# Reading an Antibody Interface on Acylphosphatase

The target is acylphosphatase from Parachlamydiales; the sequence used may be one domain of it. The site poses a mixed chemical problem. Greasy residues (I14, I64, I81, Y83, F84) lie among lysines (K16, K57, K68) and many acids (E10, E50, E61, E78, E82, E87). A binder must cover the grease while giving each charge a suitable partner.

The binder is an antibody Fv, a VH and a VL domain. Every structure and every change in binding described here comes from a computational model; none has been measured. Residues are numbered sequentially along each chain.

Target: MEHSSQDVYEMHAIVKGEVQGVGFRALTRYQAQGLGLRGTVRNLSDGTVEIYAQGSKQRLEELIQKLKEEALPGQIEEASIEYFPIEQCHDDFRILH

Starting design: VH: EVQLVESGGGLVQPGGSLRLSCAASGFTFSIYGMNWVRQAPGKGLEWVSYINVYGNTIYYADSVKGRFTISRDNAKNSLYLQMNSLRAEDTAVYYCARIPSGLSFGRGLDHWGQGTLVTVSS VL: DIQLTQSPSSLSASVGDRVTITCQASQDIDNDLNWYQQKPGKAPKLLIYDATSLQTGVPSRFSGSGSGTDFTFTISSLQPEDIATYYCQQSSIRPPYTFGGGTKVEIK

Predicted structure:
Amino acid sequence: MEHSSQDVYEMHAIVKGEVQGVGFRALTRYQAQGLGLRGTVRNLSDGTVEIYAQGSKQRLEELIQKLKEEALPGQIEEASIEYFPIEQCHDDFRILH
Amino acid sequence: EVQLVESGGGLVQPGGSLRLSCAASGFTFSIYGMNWVRQAPGKGLEWVSYINVYGNTIYYADSVKGRFTISRDNAKNSLYLQMNSLRAEDTAVYYCARIPSGLSFGRGLDHWGQGTLVTVSS
Amino acid sequence: DIQLTQSPSSLSASVGDRVTITCQASQDIDNDLNWYQQKPGKAPKLLIYDATSLQTGVPSRFSGSGSGTDFTFTISSLQPEDIATYYCQQSSIRPPYTFGGGTKVEIK
């Protein structure tokens, strides 16, 4: 692992599609924990799922790739991803309600 | 079809004010961060401002900070730029642009409006 | 702020020529560099993101390379419709998302 990969960022993603009530939050937490990422995943009232994940850029990219690989065809209709500097760290990865 | 349509440009005197609008359609506006970018006549592109999906993380270029205010109304699929204390150097075509769609790591601005011209002149 | 220096500021080439444009960042920006095409009177169009990735629907004659501070944009075989000004842009984690000065490409 390169020294530069230790820089820690916060990813914010919003995912639209058949993503609520289908285990997508549990999948997200499972993959994020396996990558050592911290943050949250929650359902939003508009039917989307919001993900905040903190970690190296490389690990965040791996999370997104794993979610793309594990999603059913057509499950994800639309999404956006942004990265920001971290000012406050989470201590684990949680599903929020 | 993704569309972004700017409006509200025009001729204004130095020290004046103008409000630009950007109407979005063909995508779920509320889940995308948005940008304003401008281009003075015959010049290059200059990034102006960014606003996140909730309207609570906002950045400005130093050249406009304190004078311009970006905002959004997700219920109306609209992005705004309030421009106060306008100067001749603010003369430009103003574009709205959005961040990329999909589970993609690109941060390029993948869709742009046609632009609206602001002319600041006596 | 990160400064981007594009070279050259303009160039003329023949149809079929290989065209190369460079962009140098004042500090390491990893792969956070994008390339845009702008035709006169039109909005910019994203061609390349993350230094090397081709945007959907963009012809394969366009490519990007580099990382860190030195980036290259290439048109493998210039076509008449490629007459435009090309811009690099850094999109690192923090704004400002600075653009390069542009490179005007013309046909001889």
């Amino acid at each position: 692992m390169e020294h530069s990969s230790q820089d820690v960022y916060e990813m914010h993603a919003i995912v639209k599609g058949e993503v609520q009530g289908v285990g997508f939050r549990a999948l997200t937490r499972y993959q994020a924990q396996g990558l050592g990422l911290r943050g949250t995943v929650r359902n939003l009232s508009d039917g989307t799922v919001e993900i905040y994940a903190q970690g190296s850029k490389q690990r965040l990219e791996e999370l997104i790739q794993k979610l793309k690989e594990e999603a059913l065809p057509g499950q994800i209709e639309e999404a956006s991803i942004e990265y920001f500097p971290i000012e406050q760290c989470h201590d684990d990865f949680r599903i929020l309600h | 079809e993704v569309q972004l349509v700017e409006s509200g440009g025009g001729l204004v005197q130095p020290g004046g004010s103008l409000r630009l609008s950007c109407a979005a359609s063909g995508f779920t506006f509320s889940i995308y961060g948005m940008n304003w970018v401008r281009q003075a006549p015959g010049k290059g592109l200059e990034w102006v401002s960014y606003i996140n999906v909730y309207g609570n993380t906002i950045y400005y270029a130093d050249s406009v900070k304190g004078r311009f205010t970006i905002s959004r109304d997700n219920a109306k699929n609209s992005l705004y730029l309030q421009m106060n204390s306008l100067r001749a150097e603010d003369t430009a075509v103003y574009y709205c642009a959005r961040i990329p769609s999909g589970l993609s790591f690109g941060r390029g601005l993948d869709h742009w409006g046609q632009g609206t011209l602001v002319t600041v002149s006596s | 702020d990160i400064q981007l220096t594009q070279s050259p500021s303009s160039l003329s080439a023949s149809v079929g020529d290989r065209v190369t444009i460079t962009c140098q960042a004042s500090q390491d920006i990893d792969n956070d560099l994008n390339w845009y095409q702008q035709k006169p009177g039109k909005a910019p169009k994203l061609l390349i993101y993350d230094a090397t990735s081709l945007q959907t629907g963009v012809p394969s004659r366009f490519s990007g390379s580099g990382s860190g501070t030195d980036f290259t944009f290439t048109i493998s075989s210039l076509q008449p419709e490629d007459i435009a000004t090309y811009y690099c842009q850094q999109s690192s984690i923090r704004p400002p998302y600075t653009f390069g000065g542009g490179t005007k490409v013309e046909i001889k």

## CDR-H3 and CDR-H1 against the strand

What happens if two greasy VH side chains shrink together, I to V at position 31 in CDR-H1 and L to G at position 103 in CDR-H3? I31 rests on the target's I14 and E78, and its backbone hydrogen-bonds to S80. L103 reaches I64, K68, I76, A79 and I81, with a backbone hydrogen bond to K68.

The pair is predicted to diminish binding greatly, so the starting design stays the best so far. The model cannot place the variant reliably, so there are no new contacts to read. Glycine has no side chain to cover the greasy patch, which is a likely reason, though the two changes are not separated.

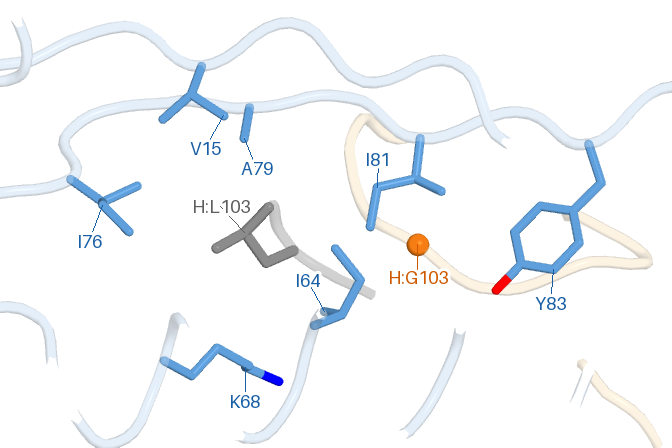
VH L103G laid onto the earlier design's pose, with the old side chain in gray, the new one in orange and target residues V15, I64, K68, I76, A79, I81 and Y83 in blue. The close-ups each come from a single predicted structure, whose polar contacts are dashed; the discussion ignores those that don't recur across predictions.

Does CDR-H3 have room for two tyrosines, G to Y at position 102 and R to Y at position 107 of VH? G102 pairs backbone to backbone with the target's A79, while the R107 side chain hydrogen-bonds to the backbone of Y83.

This variant comes out far behind in the prediction and is set aside. Again its pose is too uncertain to interpret. A bulky side chain at 102 may disturb the pairing with A79, but the change at 107 could share the blame.

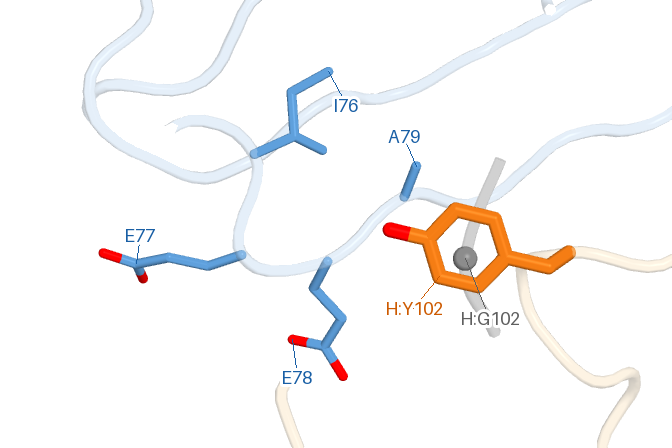
VH G102Y beside target residues I76, E77, E78 and A79.

## CDR-L1 and the tip of CDR-H3

Now a subtle swap in VL: D to N at position 32 in CDR-L1. The two side chains are nearly the same size, but only D32 carries the negative charge that forms a salt bridge with the target's K57. Is shape enough?

The variant is expected to be a weaker binder, and D32 stays. No reliable pose is available, but the lost charge is the probable reason, since asparagine is neutral and cannot form a salt bridge with K57.

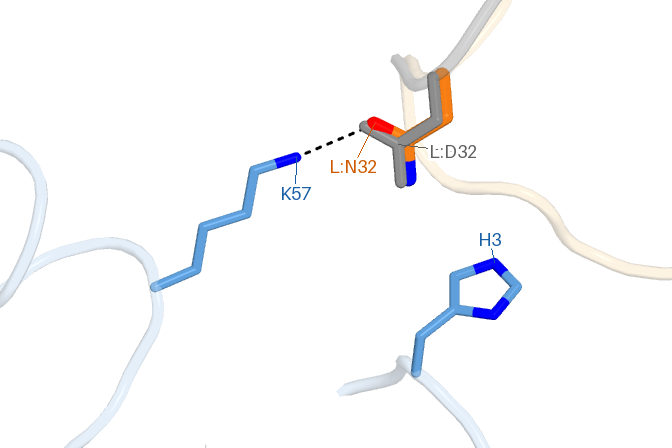
VL D32N near target residues H3 and K57.

The next step changes two neighbours in CDR-H3 of VH: S to V at position 104 and F to L at position 105. S104 only grazes the target's I81. F105 lies against L60, E61, I64 and Y83. What does trading an aromatic ring for a branched chain do here?

The modelled interface improves greatly, and both changes carry forward into the best design so far. L105 now touches K57, E61, I64, I81 and Y83, and V104 makes light contact with I64, K68 and I81. Both new side chains are greasy and suit the isoleucines, but the contacts alone do not explain so large a gain, nor do they divide it between the two.

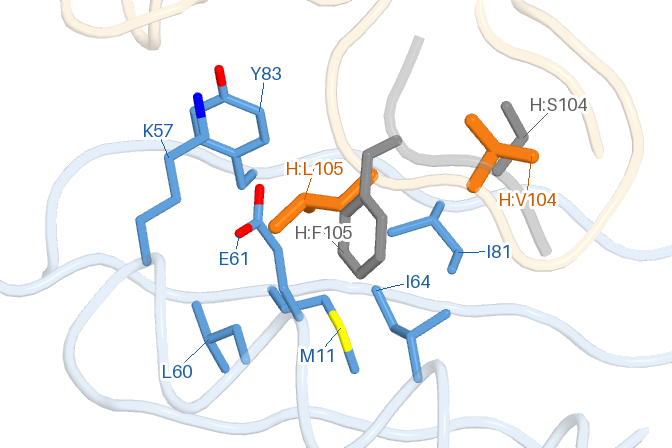
VH F105L and S104V with target residues M11, K57, L60, E61, I64, I81 and Y83.

## CDR-H2 and the edge of CDR-L3

T57, in CDR-H2 of VH, has no steady contact with the target, though acids lie nearby. What would a long, positive side chain do, T to R at position 57?

There is a plain predicted gain, and R57 joins the best design so far. It forms a salt bridge with the target's E10, lies along F84 and E87, and hydrogen-bonds to the backbone of P85. Opposite charges probably account for much of this.

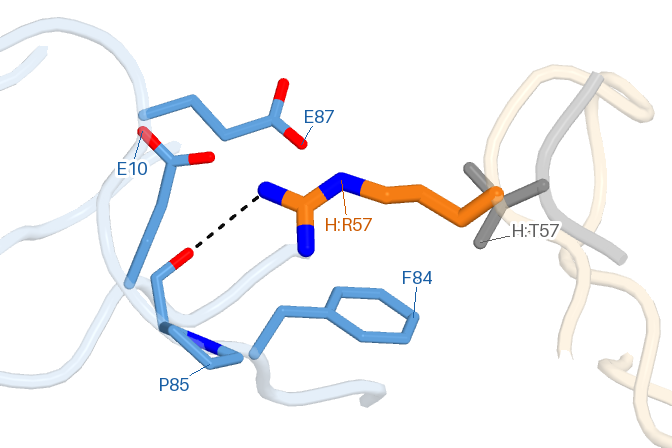
VH T57R with target residues E10, F84, P85 and E87.

Can changes matter where there is little contact? This step makes P to I at position 100 in CDR-H3 of VH and R to Y at position 94 in CDR-L3 of VL. P100 lightly meets A79 and S80; R94 has no steady target contact.

Together they are expected to make a stronger binder, and both are kept. Yet I100 only brushes S80, and Y94 still touches nothing steadily. The contacts do not explain the gain, and neither change can claim it.

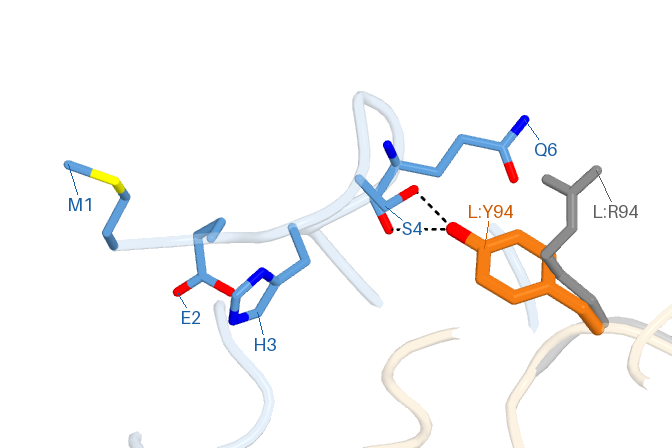
VL R94Y near target residues M1, E2, H3, S4 and Q6.

## CDR-H1 around K16 and E78

Y32, in CDR-H1 of VH, hydrogen-bonds to the target's E78 and rests on E78 and S80. What follows from Y to E at position 32, which sets an acid near an acid?

The prediction calls it level with the best design so far, which is left unchanged. E32 does sit close to E78 with like charge, but the whole pose shifts. N52 gains a hydrogen bond to E82, while Y50 and Y54 lose some contact. Gains elsewhere may offset the repulsion.

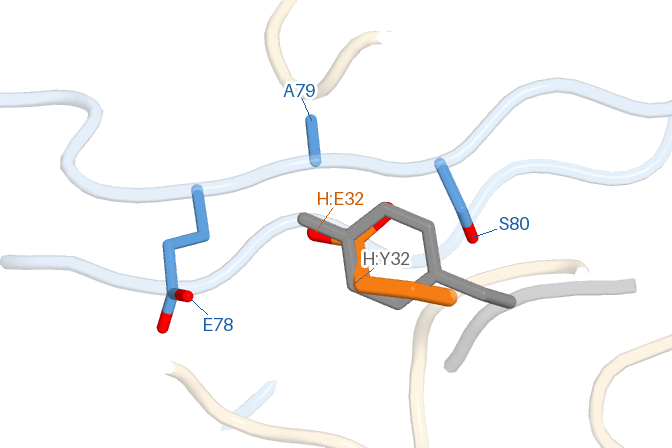
VH Y32E with target residues E78, A79 and S80.

The next step pairs T to E at position 28 in CDR-H1 of VH with I to W at position 93 in CDR-L3 of VL. T28 hydrogen-bonds to both K16 and E78, and its backbone also bonds to E78. I93 nestles among Y9, Y83, F84 and P85. Does a charge plus a larger ring help?

The combination comes out behind in the prediction and is not kept. E28 gains a salt bridge with K16 but loses its bonds to E78; W93 keeps Y9 and Y83 but loses F84 and P85. Those losses may outweigh the new salt bridge, though the step cannot say which change costs more.

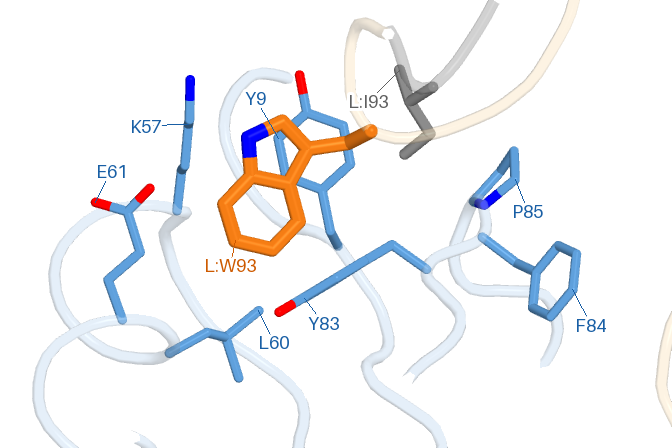
VL I93W with target residues Y9, K57, L60, E61, Y83, F84 and P85.

## The centre of the interface and its flanks

In the best design so far, VH L103 touches K68, A79 and I81 and keeps its backbone hydrogen bond to K68. With a lysine so close, could an acid do better, L to E at position 103?

A large predicted loss follows, and L103 remains. E103 makes only faint contact with I64 and K68, and forms no salt bridge with that lysine. A charged side chain is probably a poor match for the greasy surface L103 covers.

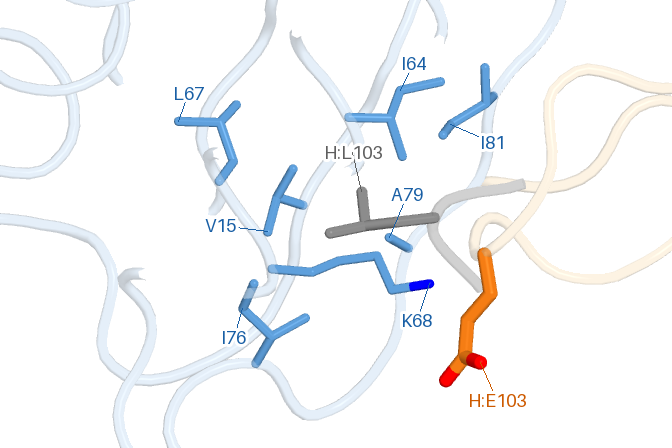
VH L103E with target residues V15, I64, L67, K68, I76, A79 and I81.

What of two small residues, G to A at position 33 in CDR-H1 of VH and S to R at position 92 in CDR-L3 of VL? G33 sits lightly by the target's E82, and S92 lightly by Y83.

Predicted binding is essentially unchanged, and neither change is adopted. A33 rests more firmly on E82, while R92 brings its positive charge near K57. Small gains and losses elsewhere may roughly cancel.

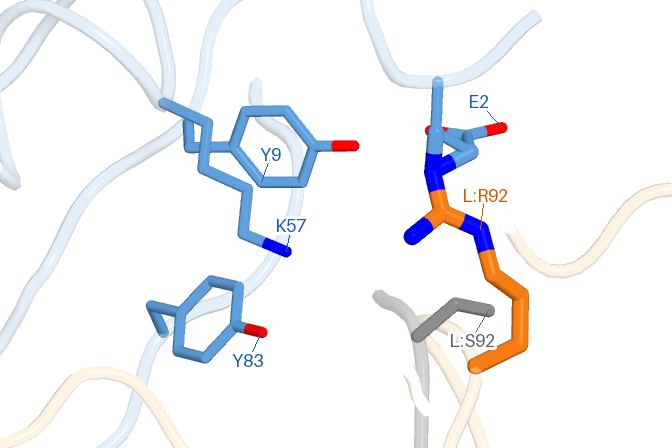
VL S92R with target residues E2, Y9, K57 and Y83.

Would grease serve CDR-H1 better than polar groups? This step makes T to F at position 28 and Y to L at position 32 of VH. T28 holds K16 and E78 by hydrogen bonds, and Y32 bonds to E78 while resting on S80.

The modelled interface deteriorates sharply, and both original residues stay. F28 lies against K16 and E78, and L32 against S80, but neither makes a hydrogen bond. Losing the polar links of both residues at once is a plausible reason; the Y32E result suggests that losing Y32's bond alone need not be costly.

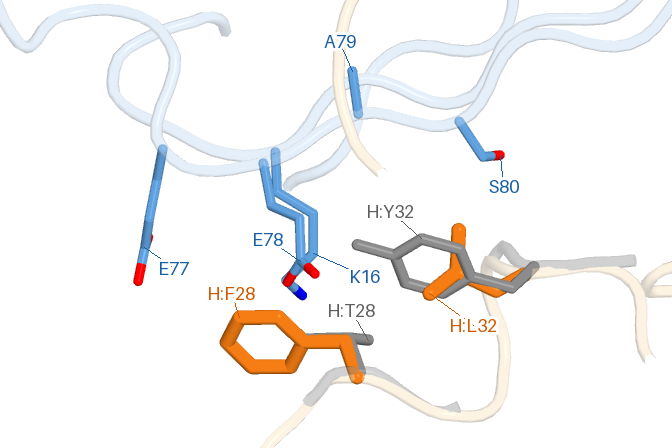
VH T28F and Y32L with target residues K16, E77, E78, A79 and S80.

G102 still pairs backbone to backbone with A79. Can proline, G to P at position 102 of VH, take its place?

It is expected to be a far weaker binder, so G102 is retained. Only a slight contact with A79 remains, and the backbone pairing is gone. Proline's rigid ring, unlike flexible glycine, probably hinders it.

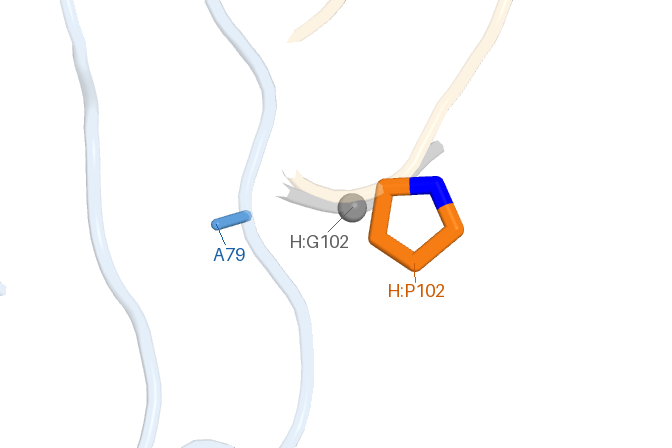
VH G102P beside target residue A79.

## VL near Y83, and CDR-H3 once more

Two mild changes come next in CDR-L3 of VL: S to G at position 92 and I to L at position 93. S92 lightly meets Y83, while I93 fills the pocket of Y9, Y83, F84 and P85. Does the exact shape of the greasy side chain matter?

Neither gain nor loss of note is predicted, and the best design so far stands. L93 touches the same four residues, and G92 still grazes Y83. Leucine and isoleucine are alike in size and greasiness, which fits the result.

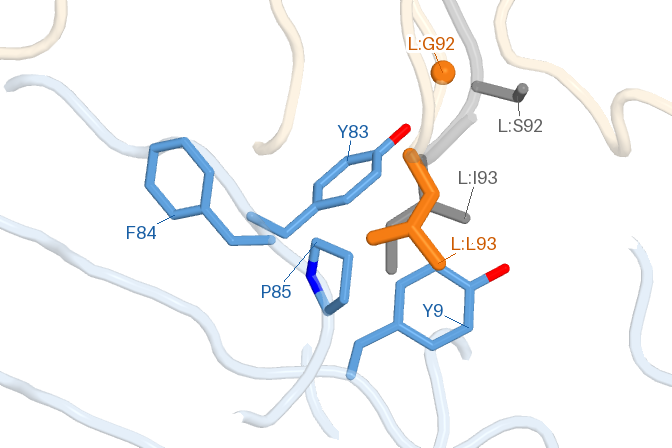
VL I93L and S92G with target residues Y9, Y83, F84 and P85.

VL D32 now has both its salt bridge with K57 and a hydrogen bond to Y83. Could a large aromatic ring replace them, D to Y at position 32?

The change is predicted to diminish binding, and D32 is kept. Y32 lies against K57, but without a negative charge it cannot form the salt bridge. That is the likely cost, as it was with asparagine.

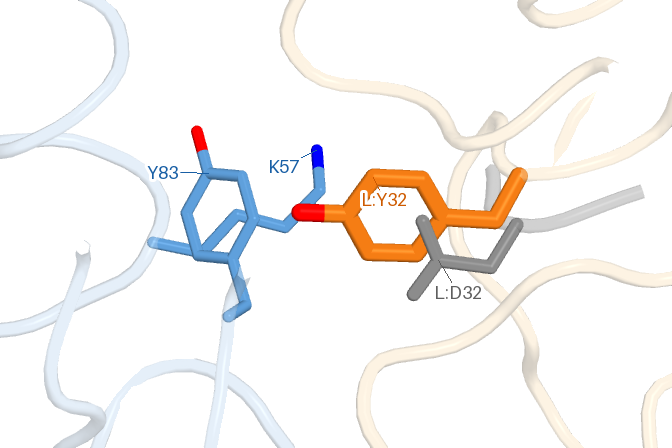
VL D32Y with target residues K57 and Y83.

Last, L to V at position 103 of VH, a small trim, joins Y to W at position 94 of VL. L103 covers K68, A79 and I81 with a backbone bond to K68; Y94 has no steady contact. Can a new ring make up for a shorter chain?

The pair falls far behind in the prediction and is rejected. W94 does reach Y9, Y83, F84 and P85, and V103 keeps its bond to K68, but V103 loses I81. The smaller side chain may cover too little, though the step does not isolate it.

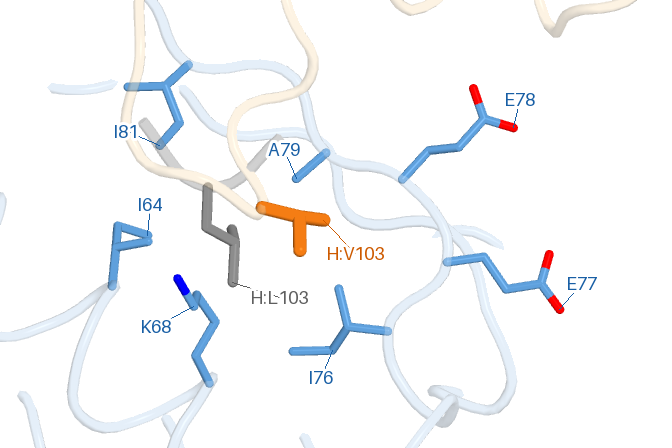
VH L103V with target residues I64, K68, I76, E77, E78, A79 and I81.

## The design that stands

The best design overall carries S104V, F105L, T57R and P100I in VH and R94Y in VL. It is predicted to bind far more strongly than the starting design.

Final design: VH: EVQLVESGGGLVQPGGSLRLSCAASGFTFSIYGMNWVRQAPGKGLEWVSYINVYGNRIYYADSVKGRFTISRDNAKNSLYLQMNSLRAEDTAVYYCARIISGLVLGRGLDHWGQGTLVTVSS VL: DIQLTQSPSSLSASVGDRVTITCQASQDIDNDLNWYQQKPGKAPKLLIYDATSLQTGVPSRFSGSGSGTDFTFTISSLQPEDIATYYCQQSSIYPPYTFGGGTKVEIK

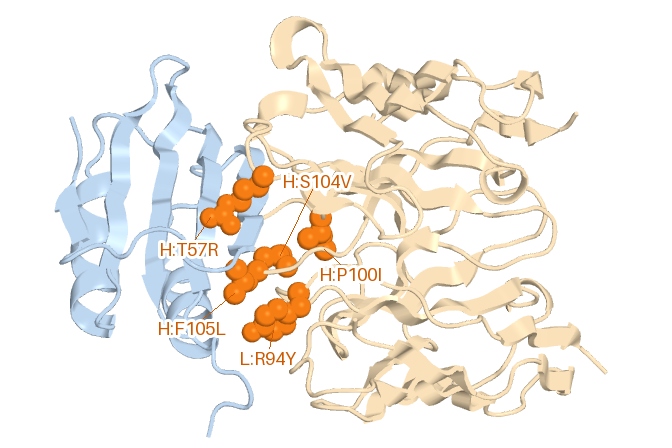
The whole final complex, with the target in pale blue, the binder in pale orange and the side chains that differ from the start as orange spheres.

## What this target wants from a binder

The predictions favor a greasy centre ringed by well-matched charges. At VH 103, keep leucine: glutamate alone is costly, and glycine and valine fare badly in combinations. At VH 102, keep glycine for its pairing with A79; proline alone breaks it. Leucine at VH 105 suits the surface around I64 and Y83, though its gain arrived with V104.

Charge matters at the edges. VH 57 favors arginine, facing E10 and E87. VL 32 favors aspartate for K57, since both a neutral look-alike and an aromatic ring lose ground.

In CDR-H1, polar T28 looks worth keeping for K16 and E78, although both of its replacements came with other changes. Y32 tolerates glutamate in the model. At VL 93, isoleucine and leucine seem interchangeable, while tryptophan appears only in a losing pair. The benefit of I100 and Y94 remains unexplained. Above all, avoid putting charge into the greasy centre, bulk or stiffness at G102, and neutral residues where K57 needs an acid.